# A helical minibinder against a Microbulbifer DUF3168 protein

The starting design is a 90-residue helical binder that lays its fourth helix against a DUF3168 domain-containing protein from Microbulbifer, with its second and third helices touching on either side.

Target: MIEQSLTTWLRALGATSVRPLFLQVDDAMPGITYTPVAERSSLGIDGTPDTQVSQIQIDVWALSYNDVKSLAQSVMDLNGFAGDFSGLHVGLVEAARNFEDFDAETRRYRVSIDLTIYS

Starting binder: NPLTKEELERFIEELENAPESELQEKIGQFFNFIKFAARNGMISEEVKEVLKRAMEKFREEYKKAKGKNRKRYLELLIAAAEAAALAANQ

Computed backbone of the complex, before any changes:
Amino acid sequence: MIEQSLTTWLRALGATSVRPLFLQVDDAMPGITYTPVAERSSLGIDGTPDTQVSQIQIDVWALSYNDVKSLAQSVMDLNGFAGDFSGLHVGLVEAARNFEDFDAETRRYRVSIDLTIYS
Amino acid sequence: NPLTKEELERFIEELENAPESELQEKIGQFFNFIKFAARNGMISEEVKEVLKRAMEKFREEYKKAKGKNRKRYLELLIAAAEAAALAANQ
Repeated sequence: MIEQSLTTWLRALGATSVRPLFLQVDDAMPGITYTPVAERSSLGIDGTPDTQVSQIQIDVWALSYNDVKSLAQSVMDLNGFAGDFSGLHVGLVEAARNFEDFDAETRRYRVSIDLTIYS
Repeated sequence: NPLTKEELERFIEELENAPESELQEKIGQFFNFIKFAARNGMISEEVKEVLKRAMEKFREEYKKAKGKNRKRYLELLIAAAEAAALAANQ
């Protein structure tokens, strides 16, 4: 399943907490949330599904600006990634920065990144 | 026959030293090697530790690397992390 591999990748990149949708107040930093946005199939020549396309929003959270930018860059480095892993074929990963902000209530910096995974 | 520490260390060294043009093929061979071993119960705790050490080394190298070398160590890091996860679920 793509979410299991994605979680493995994000932890390997240095995320301490990796959660779907949102982080808990007590989750250790730096943290990453992932939110599946869309999933679709493209069709092959004979009309059967050829490629699965998964669109996932990645939010990188950290307590310092340098930490959030560093981890976000590691996620951006997935841009262009391809290979076969854990029985999952990944034809391409595209990564694009979306926005950055700061949550004054929790004092956490955020960088949002859009991943598109072709499998 | 159980997978030995020395066999795994040699494979990992071959991955780290592979020409860039061959890296993805060798990663695939590495993953198939670990998958076969895990499916057949051939992975010891000693071998799991070698995988974890490889992941740690590749992360350290990734953090230091620039340019093409950085992308190379990212690919190695991801491969080691996926292999370690597969081995843990044997």

Binder L74, L77 and I78 cover a largely nonpolar patch made of target W9, A12, L78 and F81. At one end, binder Y62 and R70 engage target D77; at the other, binder F31 and E82 meet target F85 and S86. All structures and outcomes here are computed, and no affinity has been measured. Each step alters the parent, meaning the best binder so far.

## The central patch and its two ends

Step 1 makes L74Y, replacing a helix 4 leucine that rests against target D77 and L78. Once this variant is adopted, the binder is predicted to hold the target far more loosely. No reliable placement emerges, and I suspect the phenol ring is too bulky here.

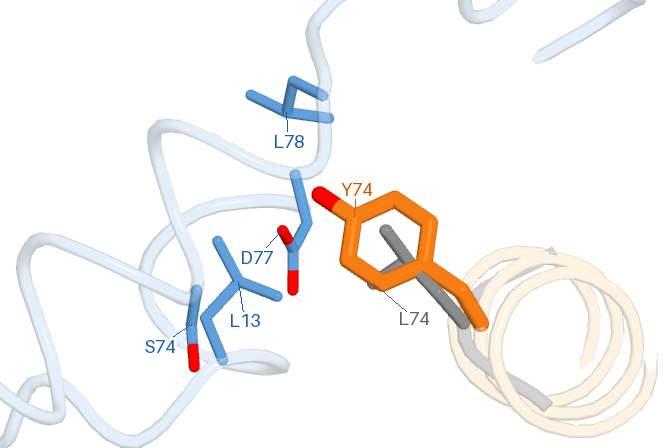
L74Y near target L13, S74, D77 and L78, with the old side chain gray, the new one orange and the target's residues blue. Here and below, any dashes link polar atoms that lie close in one sampled model; the text goes by what most predictions agree on, which may be fewer bonds.

In step 2 the binder is changed by R70Q+L77F, where the arginine forms a salt bridge with target D77 and the leucine touches target A12. What follows for predicted binding is severe impairment. The docking becomes uncertain; lost charge, added bulk or both could be responsible.

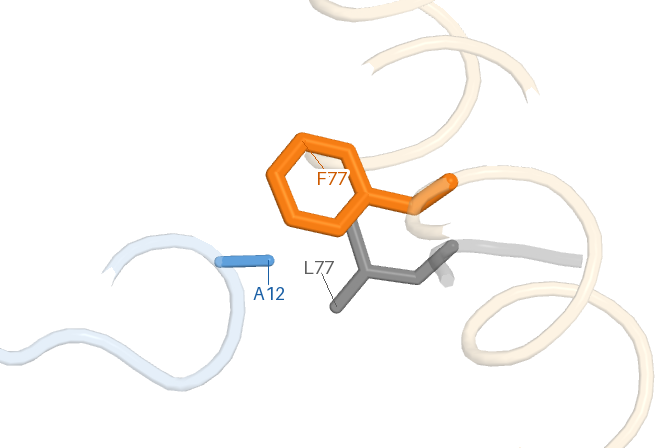
L77F beside target A12.

Step 3 tries F31P+E82Q. The phenylalanine, on helix 2, lies against target F85 and S86, while the glutamate hydrogen-bonds to target S5, W9 and S86 and touches F85. The modelled grip neither tightens nor loosens, so the parent stays. Proline keeps the S86 contact, and glutamine stays against the same residues but hydrogen-bonds only to S5. Binder I27 now reaches target F85, perhaps compensating for the missing ring.

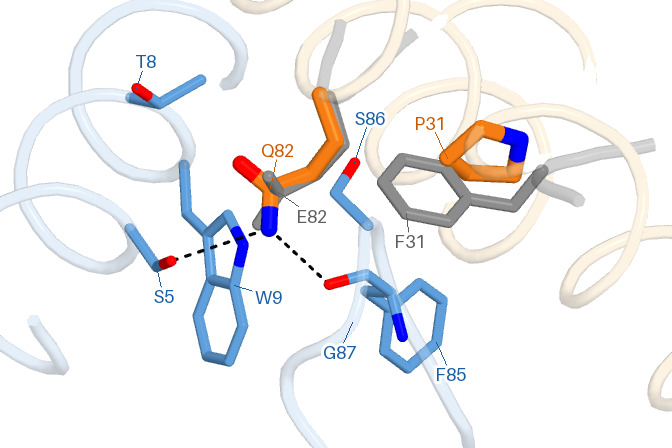
F31P+E82Q with target S5, T8, W9, F85, S86 and G87.

Step 4 returns to the leucine over target D77 and L78 with L74E. This variant is expected to bind far more loosely. It finds no convincing seat, plausibly because it puts a carboxylate next to the target's aspartate and removes nonpolar cover from L78.

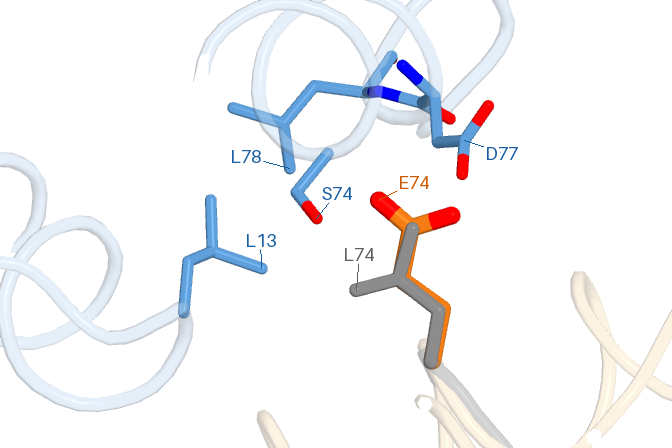
L74E laid onto the parent's pose, near target L13, S74, D77 and L78.

## Helix 3 and the edges of the site

Step 5 changes the binder by R59Y, removing an arginine that hydrogen-bonds to the backbone of target A12. The prediction is essentially no net effect, and the parent is retained. Tyrosine leans on target L13 instead, apparently an even trade of polar for nonpolar contact.

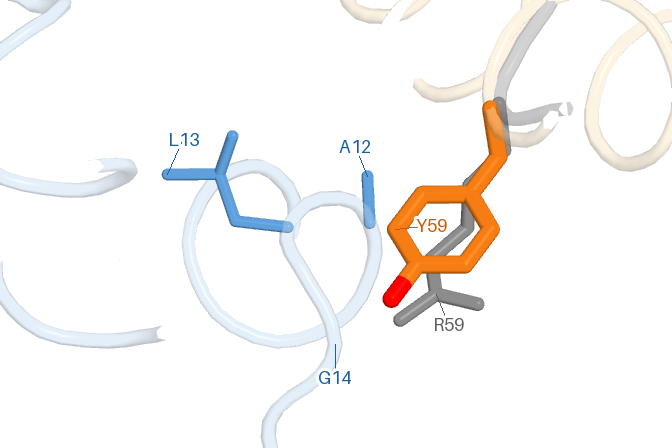
R59Y beside target A12, L13 and G14.

Step 6, R59H+Y62D, alters that same arginine along with the tyrosine that hydrogen-bonds to target S74 and D77. The computed grip loosens sharply, and the binder's position is left unresolved. An aspartate facing target D77 could be repelled, although the two changes cannot be separated.

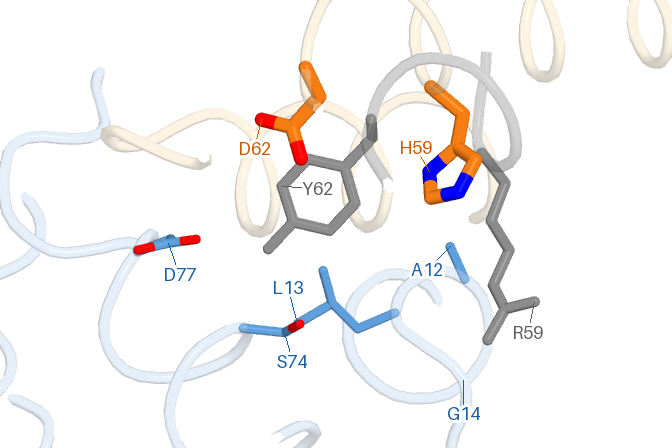
R59H+Y62D laid onto the parent's pose, with target A12, L13, G14, S74 and D77.

Step 7 is Q24R+E82M. The glutamine, on helix 2, only grazes target A82 and G83; the glutamate hydrogen-bonds to target S5, W9 and S86. With both changes adopted, the binder is predicted to bind more tightly, and it becomes the parent. Methionine lies across target S5, T8, W9 and F85, while arginine merely brushes the surface around target D84. Hydrogen bonds also appear from binder N32 to target S86 and from binder K71 to the target N79 backbone. A flexible nonpolar chain should suit those aromatic rings, but neither change is tested alone.

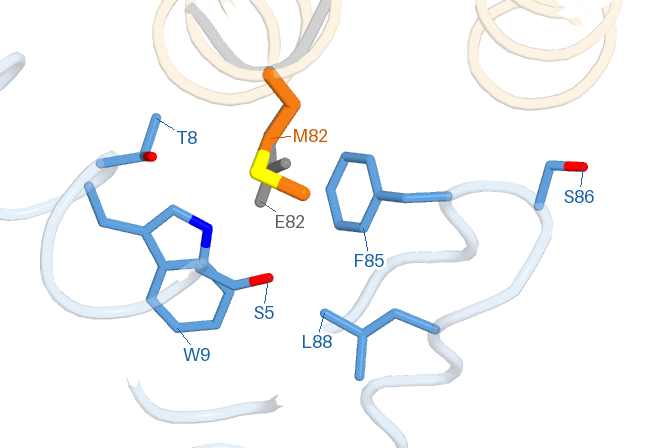
E82M among target S5, T8, W9, F85, S86 and L88.

In step 8 the binder is changed by Y62H, at the ring that touches and hydrogen-bonds to target S74 and D77. Predicted binding is enhanced, and the histidine is carried forward. It still touches both residues but hydrogen-bonds only to D77. Binder R70 now also lies against target D77, and binder L77 reaches target L13, so the smaller ring may let its neighbors settle closer.

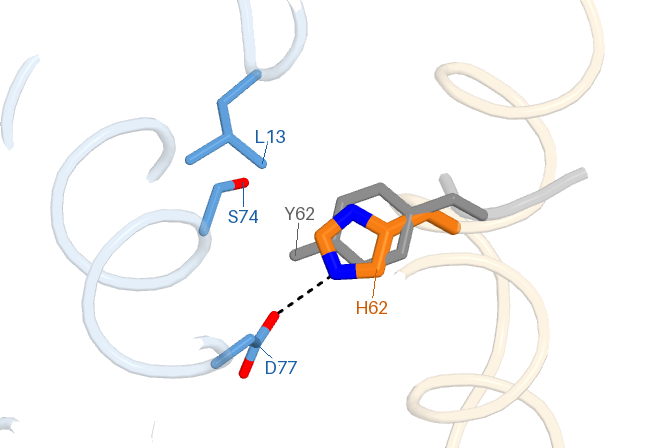
Y62H with target L13, S74 and D77.

## Helix 4 and the contacts around target D77

Step 9 makes E75W, where the glutamate rests against target F81. The modelled grip loosens. Tryptophan touches the same phenylalanine and picks up no further partner; the contacts alone do not explain the decline.

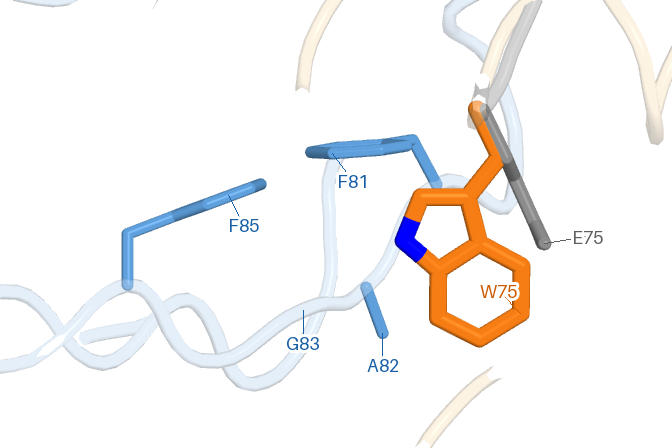
E75W near target F81, A82, G83 and F85.

Step 10 introduces L77Q+I78A. The leucine covers target A12 and L13, and the isoleucine sits against target W9, F81 and F85. The variant is predicted to bind far more loosely, with no dependable docking. Both changes strip nonpolar surface from the middle of the interface, so either might suffice.

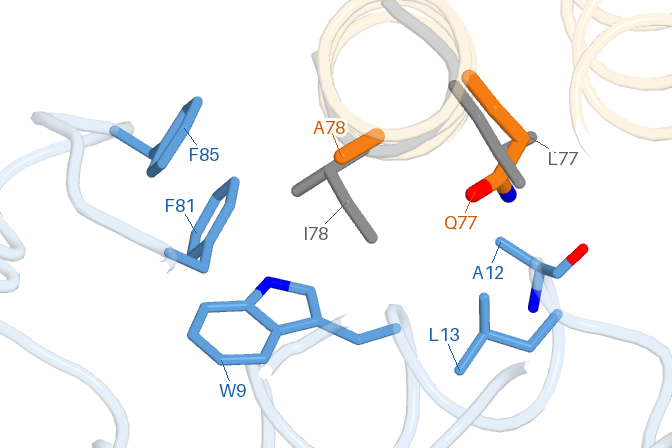
L77Q+I78A laid onto the parent's pose, with target W9, A12, L13, F81 and F85.

Step 11 changes the binder by R70H, at the arginine paired with target D77. What follows is a large impairment in computed binding. Histidine still touches and hydrogen-bonds to D77, but the salt bridge is gone; binder H62 also loses its packing against target S74, and binder L77 leaves target L13. A short, mostly neutral ring seems a poor substitute for a long cation.

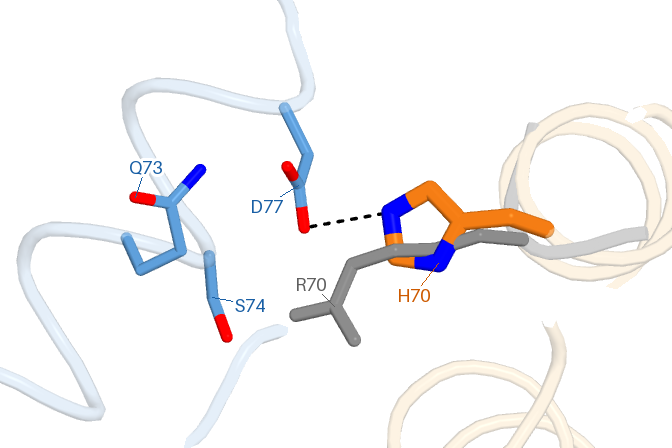
R70H beside target Q73, S74 and D77.

Step 12 takes I78A by itself, trimming the side chain that meets target W9, F81 and F85. The predicted grip loosens drastically, and no trustworthy pose remains. This change alone could therefore account for step 10, probably because a methyl group cannot fill the space between those rings.

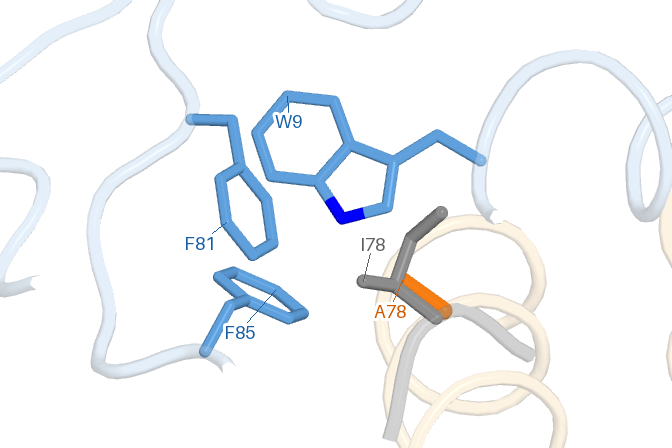
I78A with target W9, F81 and F85.

Step 13 swaps the leucine over target A12 and L13 for its isomer, L77I. Once this is adopted, the binder is expected to hold far more loosely. Isoleucine keeps A12 but misses L13, and binder F31 loses target S86, although binder M55 and L86 pick up target A12 and S86, respectively. Branching nearer the backbone seems to cost the reach this position needs.

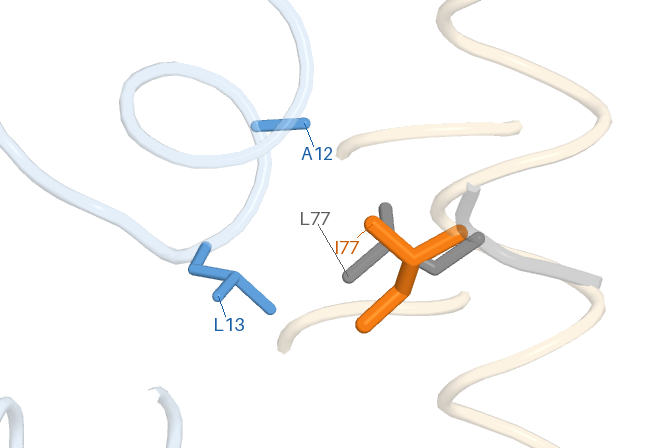
L77I beside target A12 and L13.

In step 14 the binder is changed by H62R, at the histidine that touches target S74 and hydrogen-bonds to target D77. Predicted binding is badly impaired, and the placement is uncertain. Although a cation might seem apt beside an aspartate, arginine may be too long here or crowd binder R70.

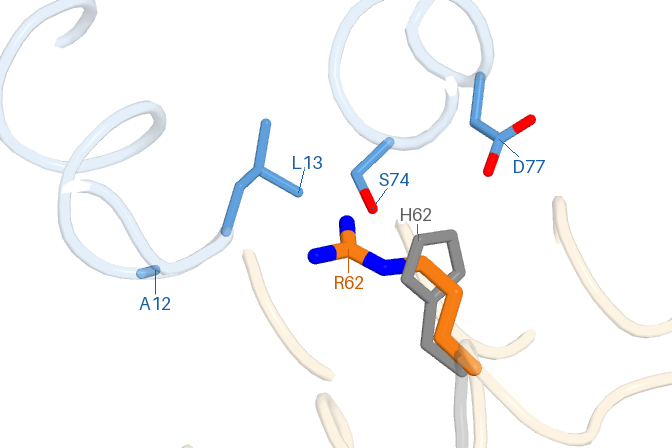
H62R laid onto the parent's pose, near target A12, L13, S74 and D77.

Step 15 tries L74I, again at the leucine against target D77 and L78. The modelled grip is about unchanged, and the parent stands. Isoleucine keeps D77 but lets go of L78, while binder R24 comes to rest on target A82. Given steps 1 and 4, this position appears to want a medium-sized aliphatic group, with some freedom of shape.

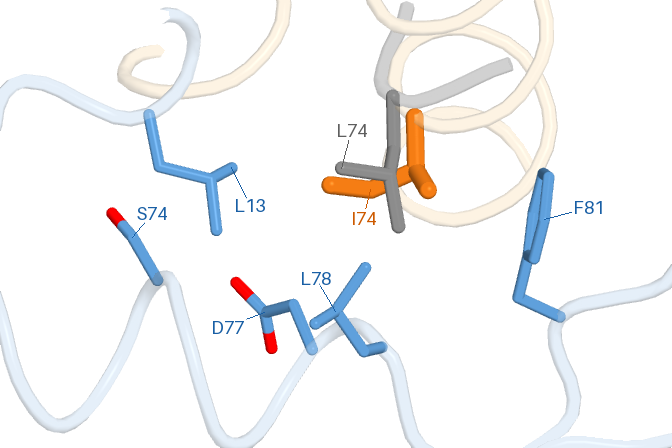
L74I with target L13, S74, D77, L78 and F81.

## The aromatic cluster and the flanks of helix 4

Step 16 combines K71L+I78T. The lysine makes only glancing contact with target N79, whereas the isoleucine meets target W9, F81 and F85. The variant is predicted to bind much more loosely. Threonine touches the same rings and hydrogen-bonds to W9; the new leucine skims target F81, which binder L74 also reaches. A smaller, polar residue at binder position 78 is my suspect, in keeping with step 12, but K71L may contribute.

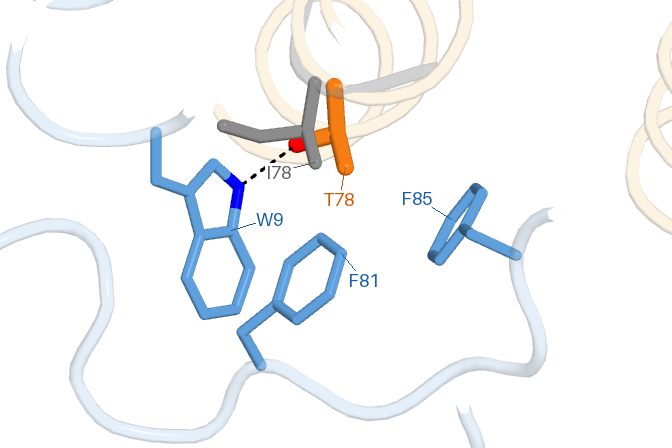
I78T among target W9, F81 and F85.

Step 17 changes the binder by F31Y, adding a hydroxyl to the ring against target F85 and S86. Computed binding is enhanced, and this becomes the parent. Tyrosine keeps both contacts, binder K35 gains a hydrogen bond to target S86, and binder R24 settles against target A82. The hydroxyl shows no hydrogen bond of its own to the target, so the benefit may be indirect.

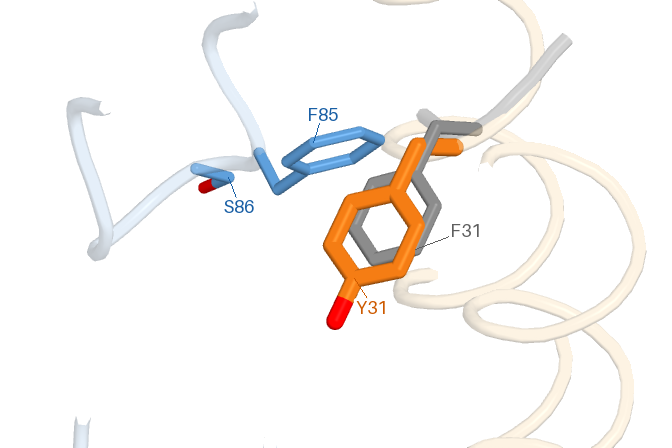
F31Y beside target F85 and S86.

Step 18 is R70V+K71R; the arginine is paired with target D77, and the lysine has no steady partner. The predicted grip loosens greatly, leaving no credible arrangement. The changes are not separated, but as in steps 2 and 11 the salt bridge is removed, and an arginine one position along apparently cannot replace it.

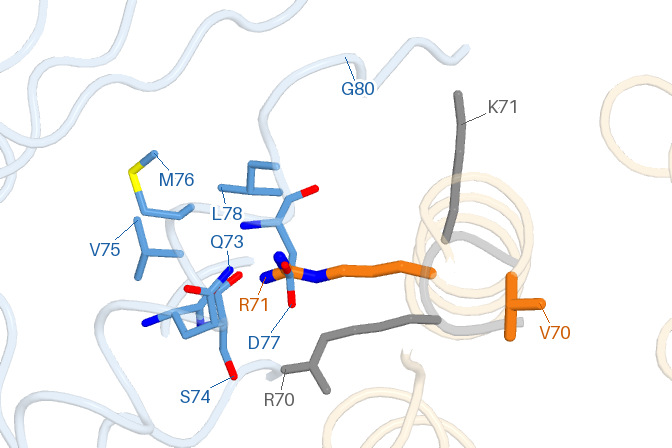
R70V+K71R laid onto the parent's pose, with target Q73, S74, V75, M76, D77, L78 and G80.

Step 19 shortens the leucine over target A12 and L13 with L77A. The resulting binder is expected to bind far more loosely. Alanine scarcely reaches A12. Binder R59 and A81 close in on target A12, and binder L74 on target L13, but the hydrogen bonds from binder K35 and R59 disappear. The neighbors seem unable to make up for the missing leucine.

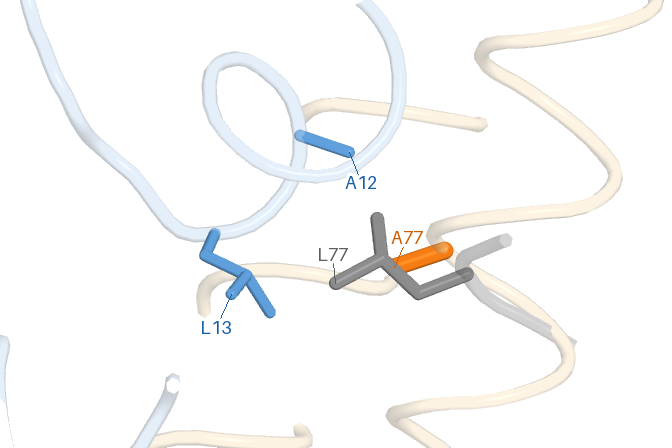
L77A beside target A12 and L13.

## What the target wants

The best design is the one from step 17, carrying Q24R+F31Y+Y62H+E82M. Its modelled interface is confident, and it is predicted to bind far better than the start.

Final binder: NPLTKEELERFIEELENAPESELREKIGQFYNFIKFAARNGMISEEVKEVLKRAMEKFREEHKKAKGKNRKRYLELLIAAAMAAALAANQ

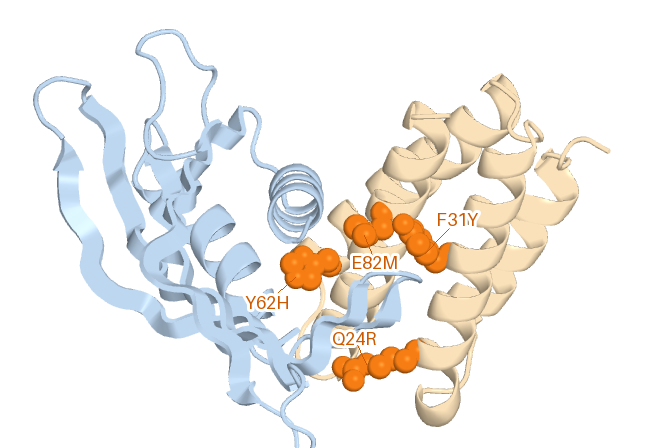
The final complex, with the target pale blue, the binder pale orange and the side chains that differ from the start as orange spheres.

The predictions favor a closely fitted aliphatic core on helix 4: leucine at binder position 77 over target A12 and L13, isoleucine at 78 against target W9, F81 and F85, and leucine or isoleucine at 74. Beside target D77, they favor arginine at binder position 70 and histidine at 62.

At the other end, they favor tyrosine at binder position 31 against target F85 and S86, and methionine at 82 against target W9 and F85, though methionine's support comes only together with Q24R. Binder position 59 accepts arginine or tyrosine.

They argue against shrinking binder residues 77 or 78, moving the branch at 77, placing tyrosine or glutamate at 74, putting tryptophan at 75 or arginine at 62, and giving up the salt bridge to target D77.